A binder to this site on the PRC barrel domain of Staphylococcus aureus ribosome maturation factor RimM faces a mixed surface. Nonpolar side chains on the target's strands lie among glutamates, a lysine and backbone groups, so covering the former risks taking water away from the latter. Every structure and outcome described here comes from prediction, and no binding has been measured.

Target: ENEFYYSDIIGCTVFDDQETPIGRVINIFETGANDVWVIKGSKEYLIPYIADVVKEVDVENKKIIITPMEGL

Starting antibody Fv: VH: QVQLQQSGPRLVRPSQTLSLTCAISGDSVNKNGSIWSWIRQSPSRGLEWLGRTLYVFVWLNDYAVSVKSRITVNPDTSRNQFTLQLNSVTPEDTALYYCARELMNPEKGYRYIAYWGQGTLVTVSS VL: QSALTQPASVSGSPGQSITISCTGTSSDVRDLDAVSWYQQHPDKAPKVLLYEVSKRASGVSSRFSGSKSGNTASLTISGLQAEDQADYHCSSGVGFGPDVFGGGTKLTVL

In silico complex, binder last:
């Protein structure tokens, strides 16, 4: 449904819903189910590309919003 | 250090389900980014990866094509363990079964098997 | 049939250096730095020695080193010791795909 090329997503800056910068997408891995995004910030964070986690993708402005999660 | 302790029956009859459990100590099964696998070893096939479950705020699974129709790997956060179920076994499933934790370089995706369980020899025979 | 090819056996004398090869494809070996090596003593589980071709796991002696050239990764054991007698397995895996293993190499220390 929300189809993006990996090259559009890699390099985007990731924020939580309070606009706190988390990091930048550095890689994407396919799985048998959902893609997993690797975000480089203070450390590497792995998140699933699902609607409950990824709230907004703005490839034009290189901006992604995610929901806060325990352990981020 | 992470330690993996296996348990389960050592003899299974053909057509039944092989079920093994791997108890984890030294870390949580649902630590974000954790990867939990089953691997088996036999004289005829050597080491063979069977499948994995991984936690990234949801549980995701990957299974080897050779067993994909028969395998399930399930986490159990309340007991800090994960399990293997392999349905409809035949004598060809006789092997030494290992649970394992894999680690992955998040930038390049390079994986290796950092921790192995002690192994469980499972014989499938009448 | 293994996706990575290792010699079935190698042998050496104490103090000698030996090398075990692991040959695969461009996608398993040449184009990635994803080869890992495992030591397995009789009746024991495998234990990781090297990962990402040449990185030593915690507590592994500097006598164990790794390299690759083309489609072949190599494990080198210098200053061979009796306790090095074991089976050695190579593996390659990237992302969330399968782990691919070699057929294993039995090292005999004479």

Numbering is sequential along each chain. In the starting model, all three heavy CDR loops and light CDR-L3 meet the target. The parent sequence at each step is the best design so far.

## Step 1: heavy P106M

Heavy P106, in CDR-H3, rests against target E44. With methionine in its place, the design ranks slightly higher and becomes the parent sequence. Heavy M106 keeps that contact and also reaches target L46, suggesting that a longer, flexible side chain covers nonpolar surface that proline misses.

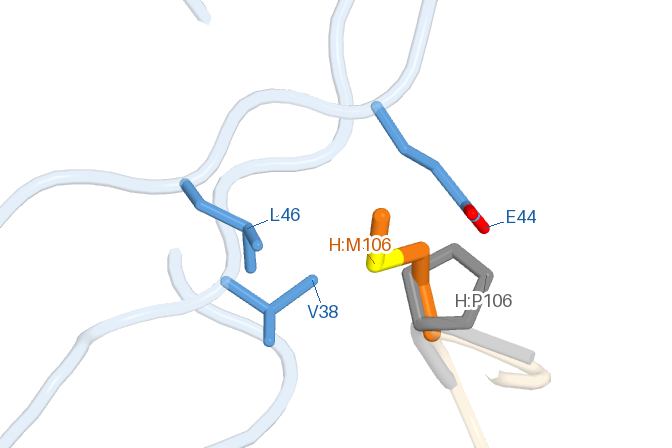
Heavy P106M, with the old side chain in gray, the new one in orange and target V38, E44 and L46 in blue. Throughout, dashed lines are the polar contacts of just the one model drawn; the text counts only contacts that most of the models share.

## Step 2: heavy N32H+V58I

In the parent sequence, heavy N32 of CDR-H1 only grazes target L46, and heavy V58 of CDR-H2 lies against target P48. The calculation slightly favors the pair of mutations, and both are carried forward. Heavy H32 contacts target L46 and hydrogen-bonds to its backbone, while heavy I58 spans target P48 and I50. Either change could account for the gain.

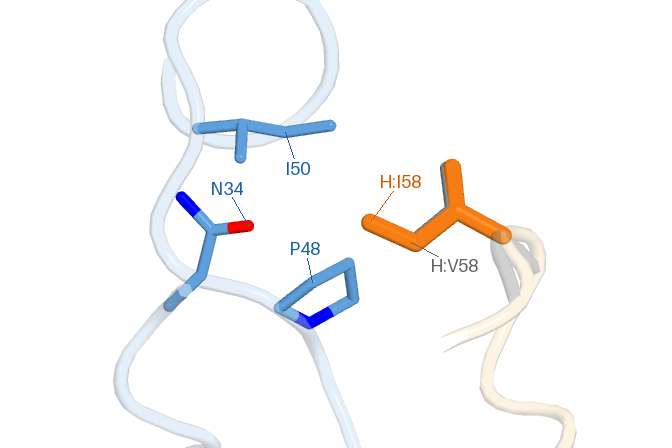
Heavy V58I beside target N34, P48 and I50.

## Step 3: heavy H32N

This reversion removes the histidine that touches target L46 and bonds to its backbone. The ranking is essentially unchanged, and the parent sequence keeps histidine. Asparagine makes both interactions in this model, so either residue appears suitable. The tie also suggests that heavy V58I supplies the small gain in step 2.

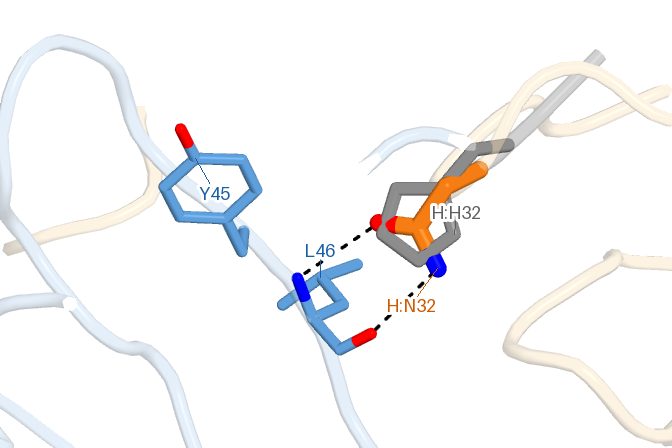
Heavy H32N near target Y45 and L46.

## Step 4: heavy H32Q+M106A

Two residues bordering target L46 change together: heavy H32, which bonds to its backbone, and heavy M106, which also meets target E44. The variant probably ranks lower and is set aside. Glutamine preserves the hydrogen bond and adds contact with target Y45, whereas alanine reaches only target E44. The shortened side chain is the likelier cost, although the two mutations are not separated.

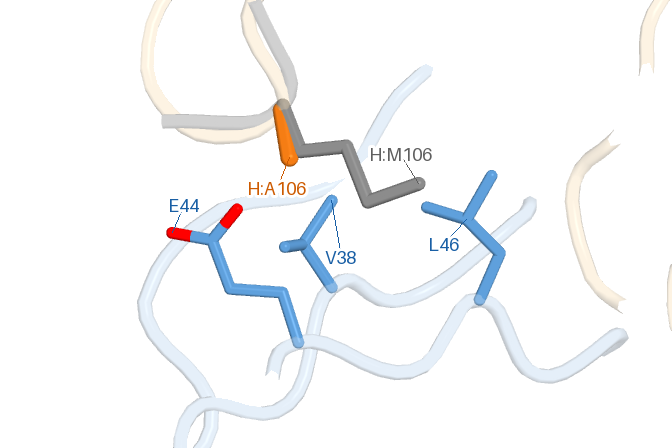
Heavy M106A with target V38, E44 and L46.

## Step 5: heavy H32T

Threonine replaces the histidine bonded to the target L46 backbone. This mutation is disfavored by the calculation and is not kept. Heavy T32 has no lasting contact with the target. Its hydroxyl can form hydrogen bonds, but the short, branched side chain probably cannot reach the backbone as histidine, asparagine and glutamine do.

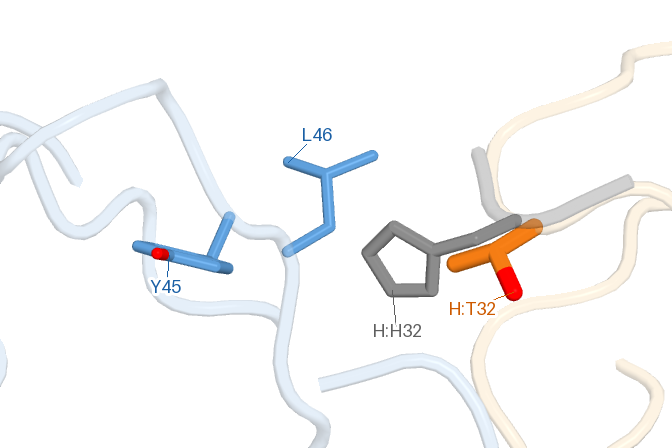
Heavy H32T with target Y45 and L46.

## Step 6: heavy H32F

Phenylalanine puts a nonpolar ring in place of the histidine that lies against, and bonds to, target L46. The design ranks lower, leaving the parent sequence unchanged. Heavy F32 contacts target Y45 and L46, but its ring cannot supply the hydrogen bond. Together with the threonine result, this suggests that the position needs both reach and a polar group.

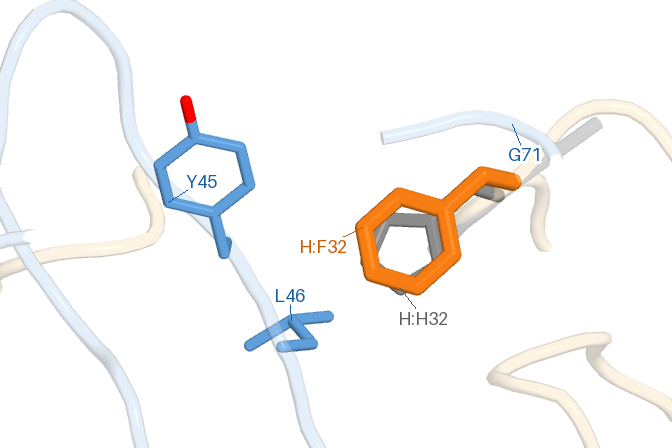
Heavy H32F near target Y45, L46 and G71.

## Step 7: heavy Y55K+E107Q

Heavy Y55, in CDR-H2, brushes target E70. Heavy E107, in CDR-H3, touches target I26, makes a backbone hydrogen bond with target N27 and forms a salt bridge with target K40, while lying near the like charge of target E44. Mutating both lowers the ranking, and neither change is retained.

Heavy Q107 keeps the interactions with target I26 and N27 but loses the salt bridge, and heavy K55 finds no stable partner. The lost charge pair may outweigh any relief from repulsion, though the lysine could also be responsible.

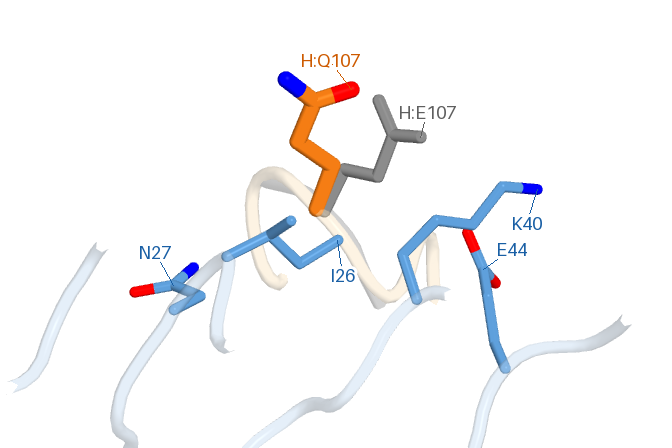
Heavy E107Q among target I26, N27, K40 and E44.

## Step 8: heavy F57L

Heavy F57, in CDR-H2, sits against target I47 and M69. Leucine ranks about level with it, so phenylalanine stays. Heavy L57 instead meets target P48, V53 and L72, and heavy Y55 gains a hydrogen bond to the target L72 backbone. This nonpolar patch appears to accept more than one arrangement.

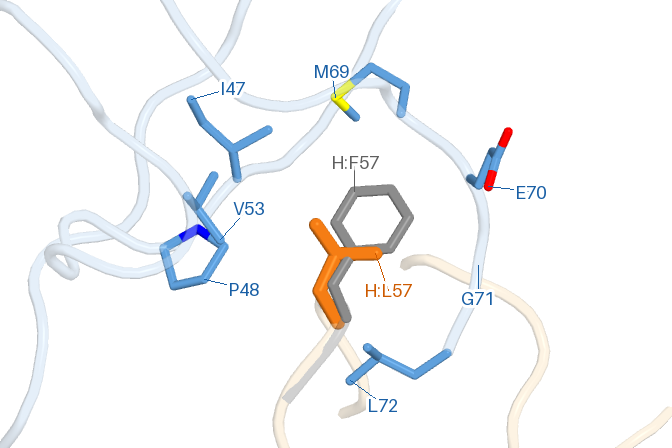
Heavy F57L with nearby target residues, including I47, P48, V53, M69 and L72.

## Step 9: heavy V56L

This mutation lengthens a CDR-H2 valine that touches target L46 and P48. The calculation disfavors it, and valine remains. Leucine keeps target L46 but trades P48 for V36, while heavy M104 loses contact with target F29. The extra bulk may disturb neighboring packing, although the contacts alone do not establish the cause.

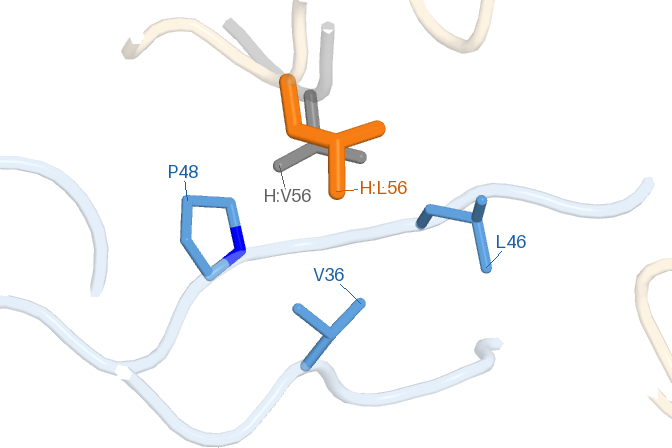
Heavy V56L beside target V36, L46 and P48.

## Step 10: heavy G33A

Heavy G33, in CDR-H1, makes only marginal contact with target L46. Alanine ranks slightly higher and enters the parent sequence. Heavy A33 settles against target L46, and heavy M106 gains contact with target Y45. The methyl group may fill a small gap or steady the loop.

The contact between heavy I58 and target I50 disappears, as does a hydrogen bond from heavy D62 to the target G32 backbone. Both also vanish in tied and lower-ranked variants, so neither seems decisive.

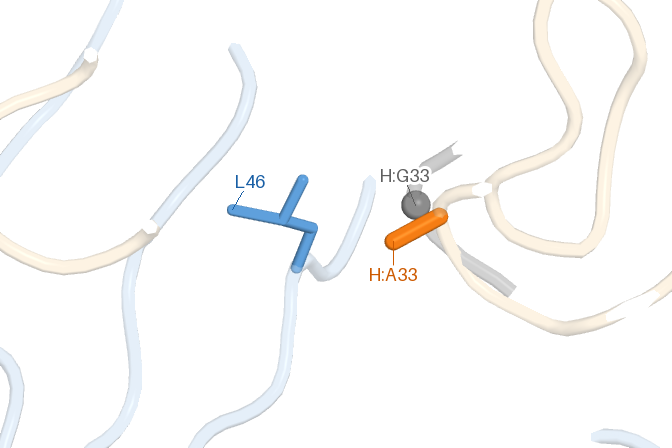
Heavy G33A next to target L46.

## Step 11: heavy L54A

Heavy L54, in CDR-H2, has no persistent contact with the target. Trimming it to alanine is slightly favored by the calculation, and the mutation is carried forward. Alanine does not engage the target either, so the contacts leave the gain unexplained. An effect on loop shape is possible.

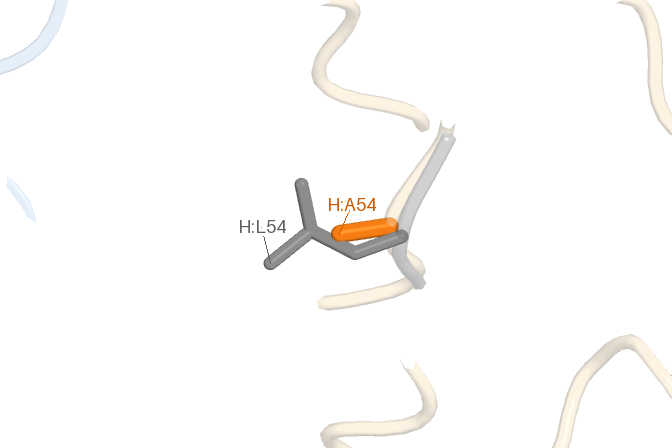
Heavy L54A, with no target residue close enough to be drawn.

## Step 12: heavy I58V+M106A

Two side chains shrink: heavy I58, which touches target P48, and heavy M106, which spans target E44, Y45 and L46. The result ranks slightly lower and is dropped. Valine still meets target P48, but alanine retains only target E44, and the salt bridge between heavy E107 and target K40 is lost. The echo of step 4 points toward heavy M106A, though heavy I58V may contribute.

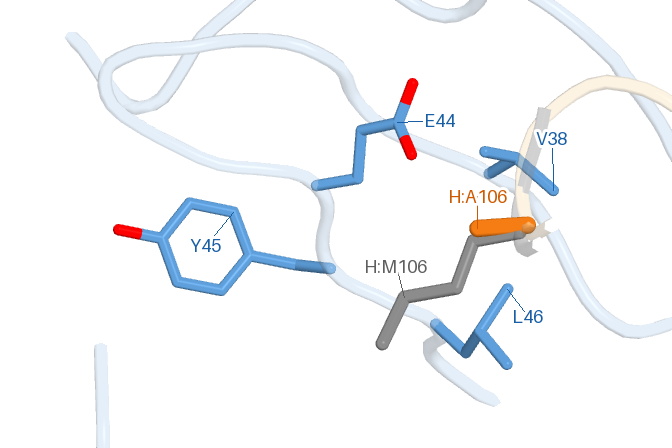
Heavy M106A near target V38, E44, Y45 and L46.

## Step 13: heavy M104W

Tryptophan replaces a CDR-H3 methionine that lightly touches target F29 and L46. The variant ranks lower, and the parent sequence stands. Heavy W104 makes fuller contact with both residues, but heavy M106 loses target Y45. The rigid ring may displace its own loop at a cost that the added contact does not repay.

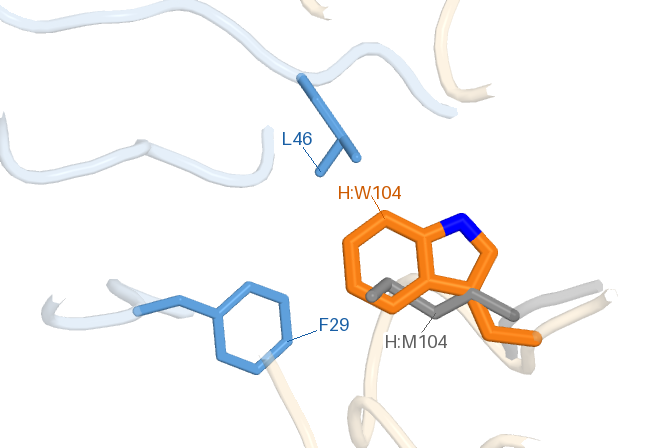
Heavy M104W beside target F29 and L46.

## Step 14: heavy M106G

Glycine removes the side chain lying across target E44, Y45 and L46. The calculation slightly disfavors this change, so methionine is retained. Heavy G106 only skims target F29, V38 and E44. Heavy A33 also loses target L46, and heavy E107 loses its salt bridge. Methionine probably both covers the strand and helps position nearby residues, consistent with the proline and alanine variants.

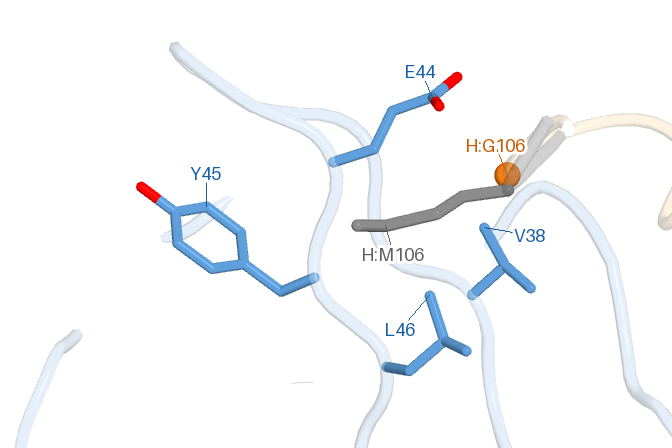
Heavy M106G with target V38, E44, Y45 and L46.

## The resulting design

The best design carries heavy N32H+G33A+L54A+V58I+P106M. Although each accepted step is slight, it ranks far higher than the start, and its interface is predicted with moderate confidence.

Final Fv: VH: QVQLQQSGPRLVRPSQTLSLTCAISGDSVNKHASIWSWIRQSPSRGLEWLGRTAYVFIWLNDYAVSVKSRITVNPDTSRNQFTLQLNSVTPEDTALYYCARELMNMEKGYRYIAYWGQGTLVTVSS VL: QSALTQPASVSGSPGQSITISCTGTSSDVRDLDAVSWYQQHPDKAPKVLLYEVSKRASGVSSRFSGSKSGNTASLTISGLQAEDQADYHCSSGVGFGPDVFGGGTKLTVL

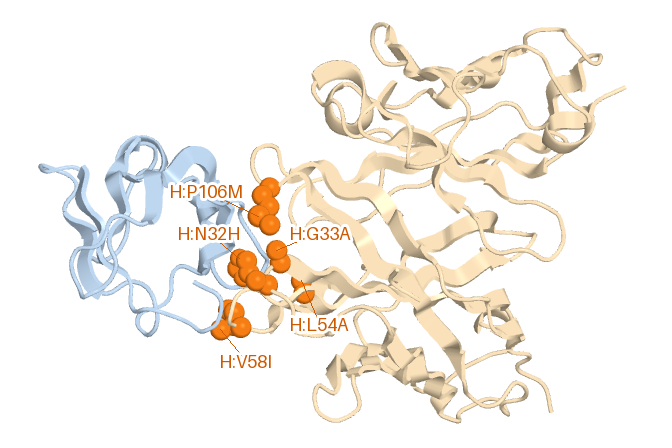
The final complex, with the target in pale blue, the binder in pale orange and side chains that differ from the start as orange spheres.

The predictions favor a binder that surrounds target L46 with side chains of suitable size: alanine at heavy 33, valine at heavy 56 and a long, flexible methionine at heavy 106. At heavy 32, they favor a polar residue that reaches the target L46 backbone, such as histidine or asparagine. Around target P48, nonpolar residues suit the site, with isoleucine at heavy 58 and either phenylalanine or leucine at heavy 57. Away from direct contact, alanine is slightly preferred to leucine at heavy 54.

Heavy E107 pairs with target K40, and light F96 covers target F29, T31 and V36. Both seem worth keeping, although the first is never mutated alone and the second is untested. The predictions disfavor losing the hydrogen bond at heavy 32, cutting back heavy 106, and adding bulk with leucine at heavy 56 or tryptophan at heavy 104.